# Side-chain changes in a nanobody directed at ribosomal protein uL23

The target was bacterial uL23, a protein of the large ribosomal subunit. Its site combined helix, strand and loop residues into a largely hydrophobic surface with several charged side chains.

Target sequence: MDPYTIVKYPLITEKSTLLGADNQYVFEVDTKANKVEIAKAVSTIFKVDVDKVRTLNVKPEQRPFGSRARKRKARKKAIVTLKAGHKIDLAI

Starting nanobody: QVQLQESGGGLVQPGGSLRLSCAASGTTAGFYLMGWYRQAPGKERELVASIFRSGYTKYAESVEGRFTISRDNVKNTLYLQMNSLKPEDTAMYYCRDNITKSWGQGTQVTVSS

Co-folded model of the target and the binder:
């Protein structure tokens, strides 16, 4: 898989900022990517060593009867822990 | 080594449109995060828009709704469609690869009657 399409974008929130102090980073990732593929992709993109990866599947929101809400696709988040001394600069 | 080359700048009247292009080449695989920045005389360089290889985009408030960033991942080309241009959009526009922190030479955009 193309590592640059596995790791879609970083999620920058108040919670993800706090995780950055613990060398943890949150990304939106391809729903079909596993932890091994995600670790390799992050290492390739950012030139860092990954310690571990945790994933979280985000279920599609269901908007029942009487709504024009668009169906949302299933999403996957990854919490990536880097080895000590490694950082990712997410500023643009 | 990354090379970035902007084109498409020029002189345009207020309300007009321009389309900027940035050809990216070099050893950086994938160009994960790219963006357009601008710098007006006497001001600091500021972000205009950015795009991830996945297609996810961000825009400065001052240009949202008027500018559209896009990319062609096959050609490694970054685009900025600028509509409803205003005199305050006058600046040197720069393409950037955010991973390598590489800049292009810039292309001048001048919005004047």
């Amino acid at each position: 898989m193309d590592p640059y399409t596995i790791v879609k974008y970083p999620l920058i929130t108040e919670k993800s900022t706090l995780l950055g102090a613990d060398n943890q980073y949150v990304f939106e990732v391809d729903t079909k990517a596993n932890k091994v593929e995600i670790a390799k992709a992050v290492s390739t993109i950012f030139k860092v060593d990954v310690d571990k990866v945790r994933t979280l599947n985000v279920k599609p929101e269901q908007r029942p009867f009487g709504s024009r809400a668009r169906k949302r696709k299933a999403r996957k988040k990854a919490i990536v822990t880097l080895k000590a001394g490694h950082k990712i600069d997410l500023a643009i | 080594q990354v090379q970035l080359q902007e084109s498409g700048g020029g002189l345009v009247q207020p309300g007009g449109s321009l389309r900027l292009s940035c050809a990216a080449s070099g050893t950086t695989a994938g160009f994960y995060l790219m963006g357009w920045y601008r710098q007006a005389p006497g001001k600091e360089r500021e972000l205009v828009a950015s795009i991830f290889r996945s297609g996810y985009t961000k825009y400065a408030e001052s240009v949202e709704g008027r500018f559209t960033i896009s990319r062609d991942n096959v050609k490694n080309t970054l685009y900025l469609q600028m509509n409803s241009l205003k005199p305050e959009d006058t600046a040197m526009y720069y393409c950037r690869d955010n991973i390598t922190k590489s800049w292009g030479q810039g292309t001048q955009v001048t919005v004047s009657s």

All structures and effects on binding were computed, and none was tested experimentally. Numbering is sequential along each chain, not by an antibody scheme. Residues belong to the nanobody unless labelled as the target's; CDR1–3 are its binding loops.

## Variant 1: S50→V, F52→L, S54→V

In the starting CDR2, S50 grazed target I92, F52 lay against target Y9 and P10, and S54 hydrogen-bonded to the backbone of target K8. Predicted binding was much weaker with the three aliphatic replacements. No reliable pose emerged, so the lost ring and hydroxyls were only possible causes.

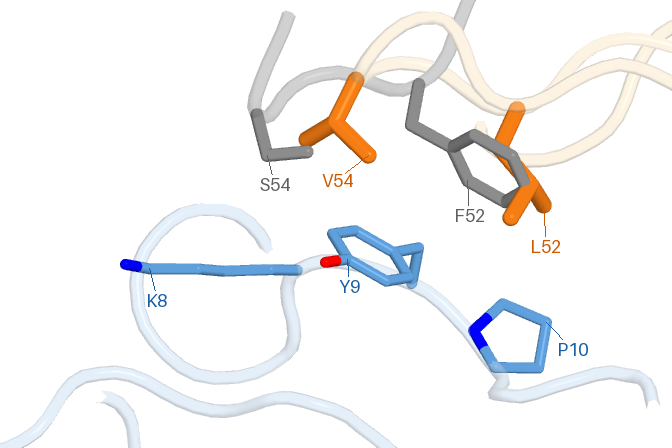
F52→L and S54→V near target K8, Y9 and P10, with old side chains gray, new ones orange and target residues blue. Here and below, any dashes link polar atoms that lie close in one sampled model; the discussion ignores those that don't recur across predictions.

## Variant 2: Y32→K, F52→R, R53→T

Y32 in CDR1 contacted target Y4, V7, I45 and F46. F52 covered target Y9 and P10, while its neighbor R53 formed a salt bridge with target D2. The variant ranked far below the start and could not be placed confidently. Charged side chains probably suited these hydrophobic patches poorly.

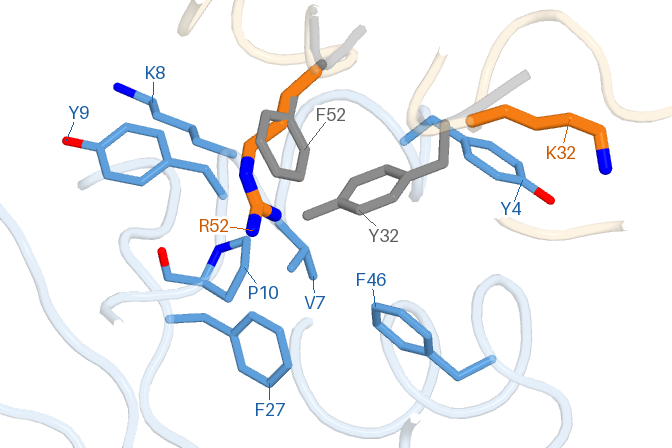
Y32→K and F52→R, overlaid on the earlier pose, near target Y4, Y9, P10 and F46.

## Variant 3: R53→L, K58→R, T100→E

R53 touched target D2 and Y4, K58 in CDR2 brushed target I12 and I92, and T100 in CDR3 had no steady partner. The mutations were predicted to strengthen binding, making this the running best.

L53 retained target Y4, R58 settled against target I12 and I92, and E100 formed a salt bridge with target K47. The pose shifted: L33 met target L90 and A91, and S50 hydrogen-bonded to the latter's backbone. These gains apparently outweighed losing the salt bridges from R53 to target D2 and from K101 to target D89.

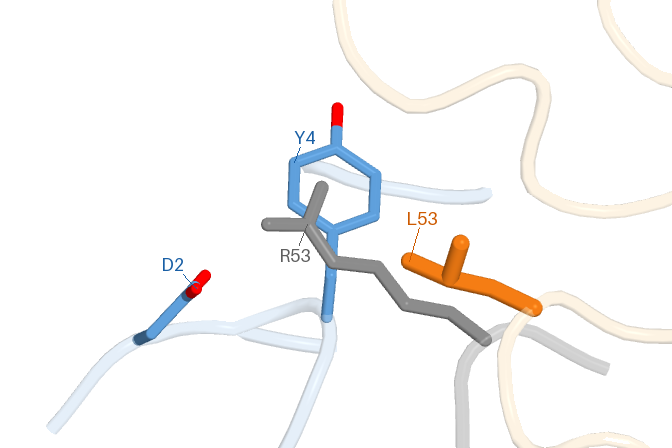
R53→L beside target D2 and Y4.

## Variant 4: S50→M, Y56→M

S50 now bonded to the backbone of target A91, and Y56, also in CDR2, rested on target Y9. The double methionine variant ranked far lower than the running best. Its pose was uncertain, but methionine could supply neither serine's hydroxyl nor tyrosine's flat ring, which may have mattered.

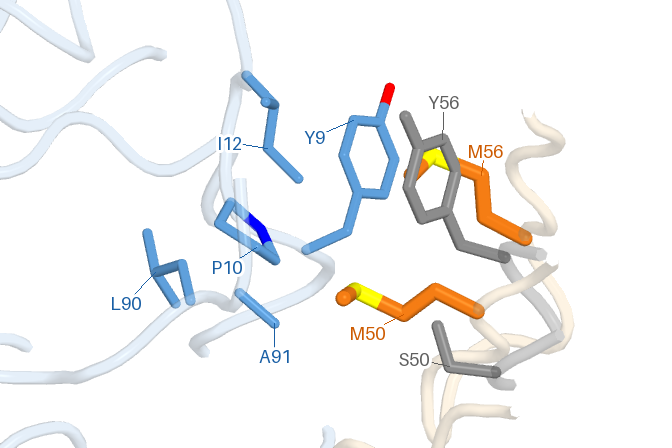
Y56→M and S50→M near target Y9, P10 and A91.

## Variant 5: L33→N, L53→I, S54→D

L33 in CDR1 contacted target L90 and A91, L53 touched target Y4, and S54 bonded to the backbone of target K8. Predicted binding weakened sharply, and no dependable pose remained. Placing polar asparagine against a hydrophobic stretch of loop was one plausible cost.

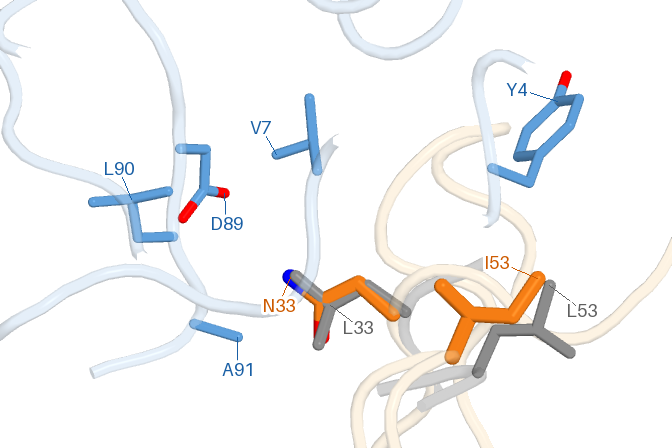
L33→N and L53→I, overlaid on the earlier pose, near target Y4, L90 and A91.

## Variant 6: Y32→E, N98→V

Y32 touched target Y4, I45 and F46 and hydrogen-bonded to the backbone of target V7; N98 in CDR3 touched target A91. This pair was predicted to weaken binding greatly. Although V98 reached target D89 and A91, E32 lost target F46 and the backbone bond. A carboxylate was probably a poor substitute for a ring in these nonpolar surroundings.

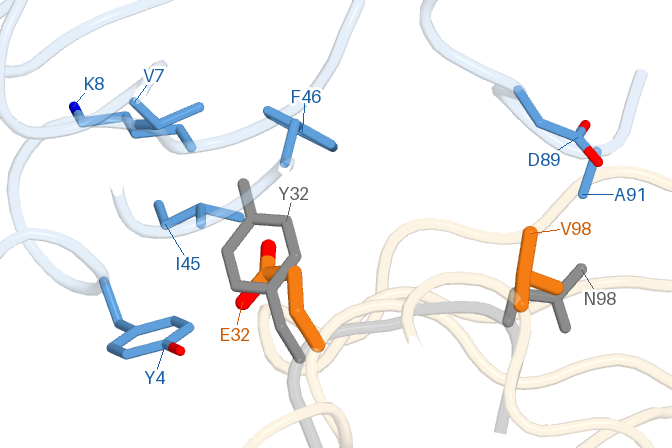
Y32→E and N98→V among target Y4, I45, F46, D89 and A91.

## Variant 7: Y32→F, S54→G, R58→K

Y32 and S54 bonded to the backbone at target V7 and K8, respectively, while R58 lay against target I12 and I92. The variant ranked much lower and lacked a trustworthy pose. Removing both hydroxyls and the broad guanidinium group may have been costly, but their contributions could not be separated.

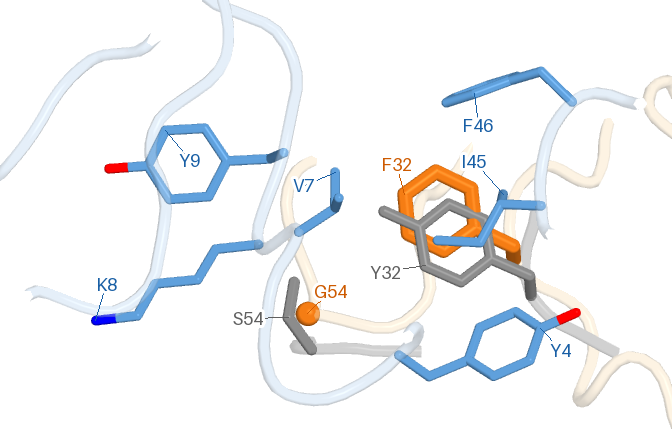
Y32→F and S54→G near target V7, K8 and F46.

## Variant 8: G30→K, F52→Y

G30 in CDR1 made no lasting contact, and F52 covered target Y9 and P10. Predicted binding was much stronger, and both mutations entered the running best.

K30 reached target Y4. Y52 kept target P10 and hydrogen-bonded to the backbone of target L90, while Y56 also gained target P10. The added hydroxyl plausibly anchored the ring, although lysine's new packing could also have contributed.

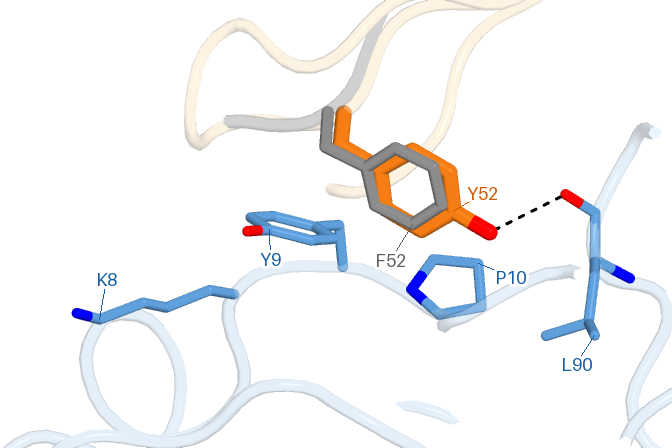
F52→Y beside target Y9, P10 and L90.

## Variant 9: S54→Q, N98→Y

S54 hydrogen-bonded to the backbone of target K8, and N98 to target D89. Enlarging both was predicted to weaken binding substantially. Q54 bonded instead to the backbone of target Y4, and Y98 lay against target D89 and A91 without a hydrogen bond. The original, shorter polar groups may have fitted better.

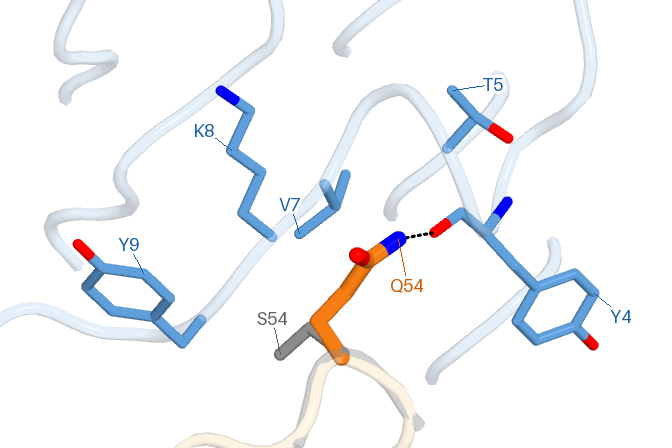
S54→Q near target Y4, V7 and K8.

## Variant 10: K30→S, Y56→I

K30 contacted target Y4, and Y56 spanned target Y9 and P10. The resulting design ranked far lower. S30 kept its partner, but I56 lost target P10, and R58 exchanged packing with target I12 for a backbone bond to target P10. Branched isoleucine probably covered the strand less well than a ring.

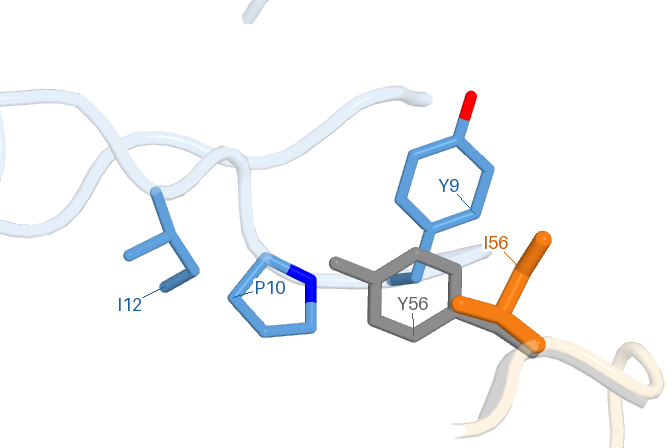
Y56→I beside target Y9, P10 and I12.

## Variant 11: Y52→M, S54→G

Y52 and S54 held backbone hydrogen bonds to target L90 and K8, respectively. With these mutations, predicted binding was far weaker. M52 touched target Y9 and P10, but G54 had no steady contact, and CDR3 lost interactions with target D89 and I45. Giving up both backbone bonds likely loosened the interface.

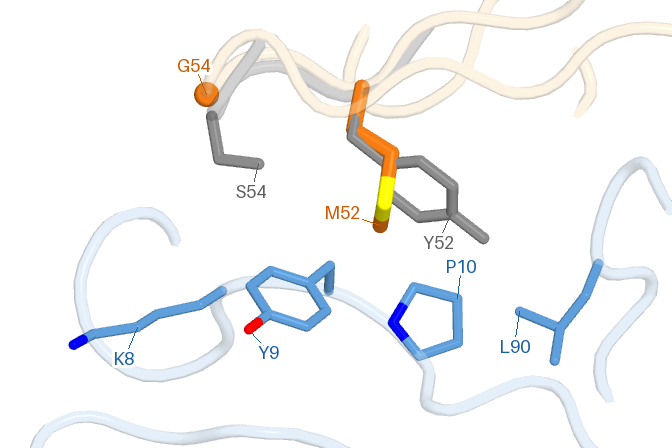
Y52→M and S54→G near target K8, Y9, P10 and L90.

## Variant 12: S50→M, Y52→M, Y56→D

S50 and Y52 bonded to the backbone at target A91 and L90, and Y56 covered target Y9 and P10. The combination ranked far below the running best. No convincing pose was found, perhaps because CDR2 had lost aromatic surface and hydrogen-bonding groups together.

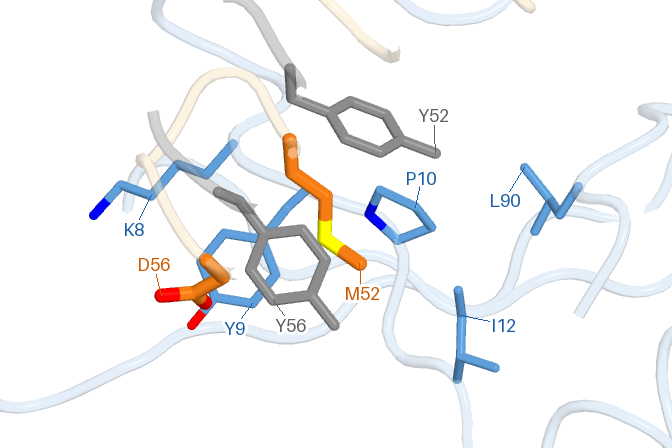
Y52→M and Y56→D near target Y9, P10 and L90.

## Variant 13: Y32→F, Y52→W

Y32 sat against target Y4, I45 and F46, and Y52 against target P10; each also bonded to the target backbone. The pair was predicted to strengthen binding and was carried into the running best.

F32 contacted target Y4, V7, I45 and F46, while W52 spread across target Y9, P10, F27, F46 and L90. Broader hydrophobic packing apparently compensated for losing both backbone bonds and the bond from N98 to target D89.

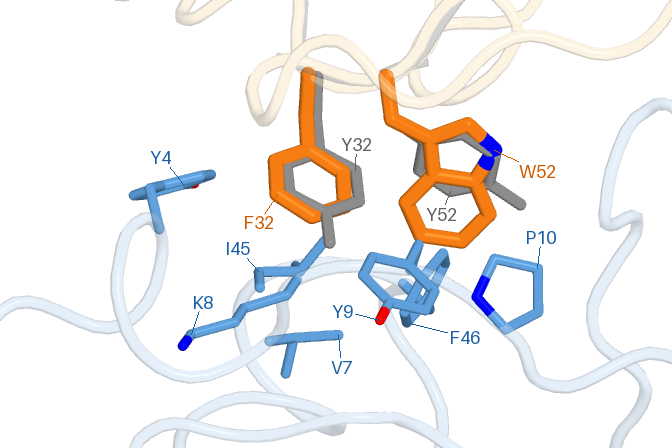
Y32→F and Y52→W among target Y4, V7, Y9, P10 and F46.

## Variant 14: K30→E, Y56→V, E100→Q

K30 touched target Y4, Y56 covered target Y9 and P10, and E100 paired with target K47. Predicted binding became much weaker. E30 kept its contact, but V56 lost target P10 and neutral Q100 lost the salt bridge. F32 and W52 also parted from target F46 and F27, respectively, suggesting that peripheral residues helped seat the central rings.

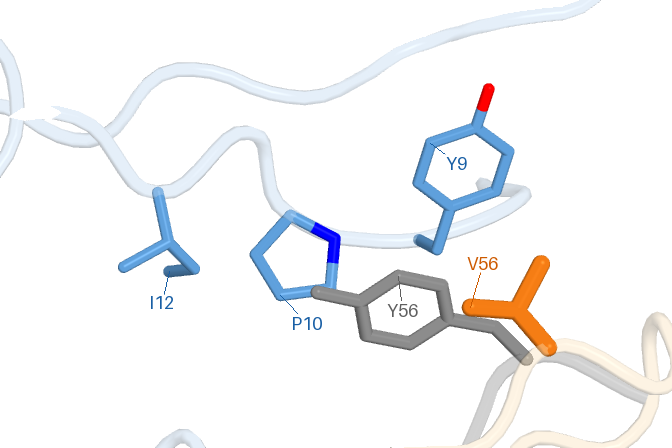
Y56→V beside target Y9, P10 and I12.

## Variant 15: F32→L, L53→E

F32 lay among target Y4, V7, I45 and F46, whereas L53 only skimmed target Y4. This variant ranked much lower. L32 lost target V7 and F46, E53 found no stable partner, and contacts from W52 to target F27 and E100 to target K47 disappeared. Leucine, though hydrophobic, was probably too small for the patch.

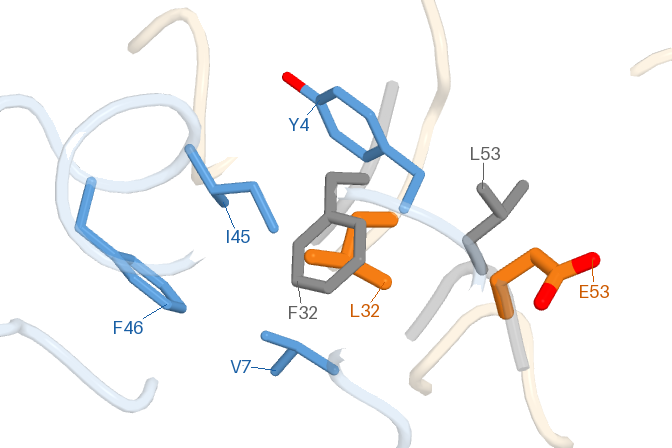
F32→L and L53→E near target Y4, V7, I45 and F46.

## Variant 16: F32→L, R58→Q

F32 occupied that same patch, and R58 spanned target I12 and I92. These mutations were predicted to weaken binding markedly. L32 again missed target V7 and F46, W52 lost target F27, and Q58 retained only target I92. The repeated pattern implicated leucine without excluding a cost from glutamine.

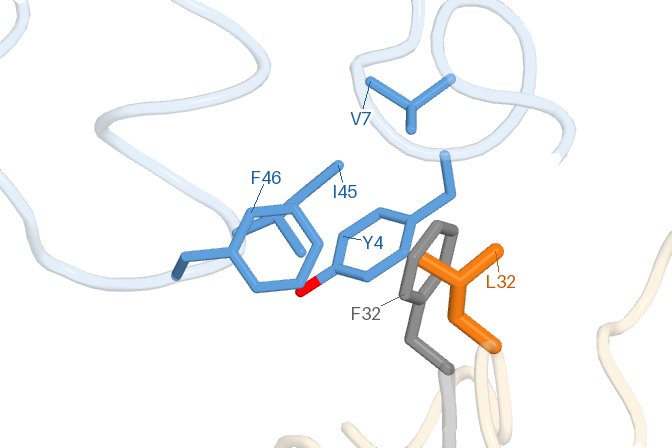
F32→L beside target Y4, V7, I45 and F46.

## Variant 17: W52→Y, E100→W

W52 contacted target Y9, P10, F27, F46 and L90, and E100 paired with target K47. Much weaker predicted binding followed. Y52 kept only target Y9 and P10, and W100 had no steady partner. The pose shifted, moving L33 from target L90 and A91 to target I92. The smaller ring and missing salt bridge may both have contributed.

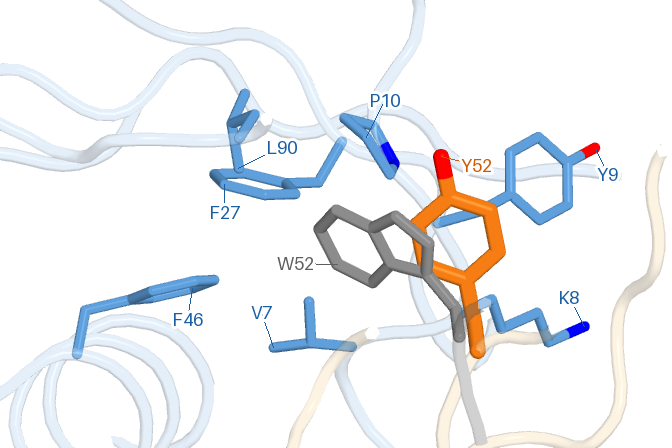
W52→Y among target Y9, P10, F27, F46 and L90.

## Variant 18: S54→R, E100→L

S54 bonded to the backbone of target K8, and E100 formed its salt bridge with target K47. The variant ranked lower. R54 placed a positive charge near target K8, L100 made no lasting contact, and F32 and W52 lost some packing. Charge repulsion and the loss of both polar links were likely causes.

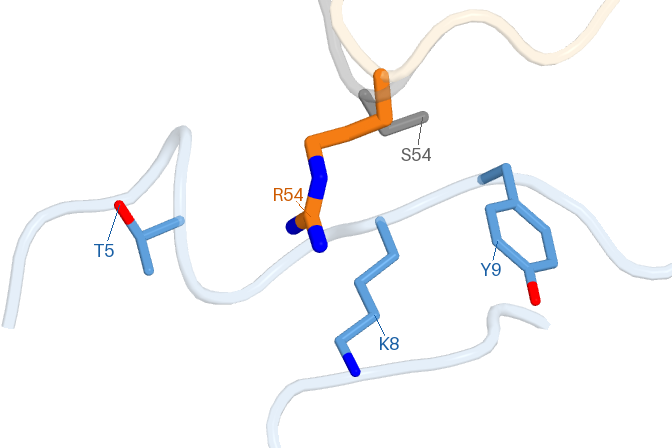
S54→R near target T5, K8 and Y9.

## The final design and what the target favors

Variant 13 was the overall best and ranked far above the start, with a confidently modelled interface. It carried G30→K, Y32→F, F52→W, R53→L, K58→R and T100→E.

Final nanobody: QVQLQESGGGLVQPGGSLRLSCAASGTTAKFFLMGWYRQAPGKERELVASIWLSGYTRYAESVEGRFTISRDNVKNTLYLQMNSLKPEDTAMYYCRDNIEKSWGQGTQVTVSS

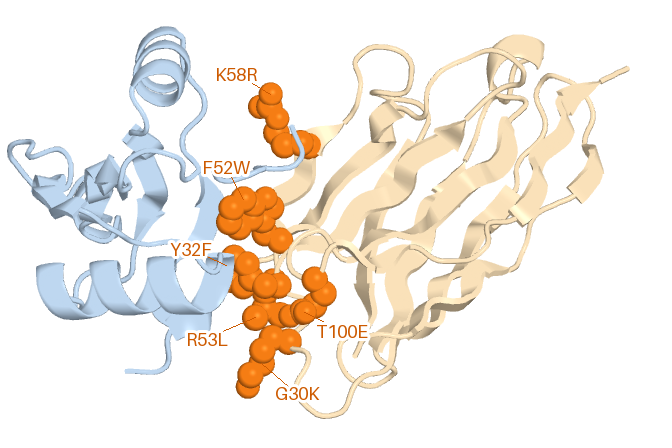
The final complex, with the target pale blue, the binder pale orange and side chains differing from the start as orange spheres.

Because mutations always came in groups, preferences at single positions remained inferences. The predictions favored an aromatic core: phenylalanine at 32 against target Y4, V7, I45 and F46; tryptophan at 52 reaching from target Y9 and P10 to target F27, F46 and L90; and tyrosine at 56 over target Y9 and P10.

Around this core, they favored small serines at 50 and 54 bonding to the backbone at target A91 and K8, and hydrophobic L33, framework L47 and I99 against the target's terminal loop and helix. Long side chains at 30 and 58 added packing, while E100 and R96 complemented the charges of target K47 and D89.

The predictions disfavored variants that put aliphatic or charged residues at 32, 52 or 56, replaced either serine, brought positive charge beside target K8, or removed the acid facing target K47.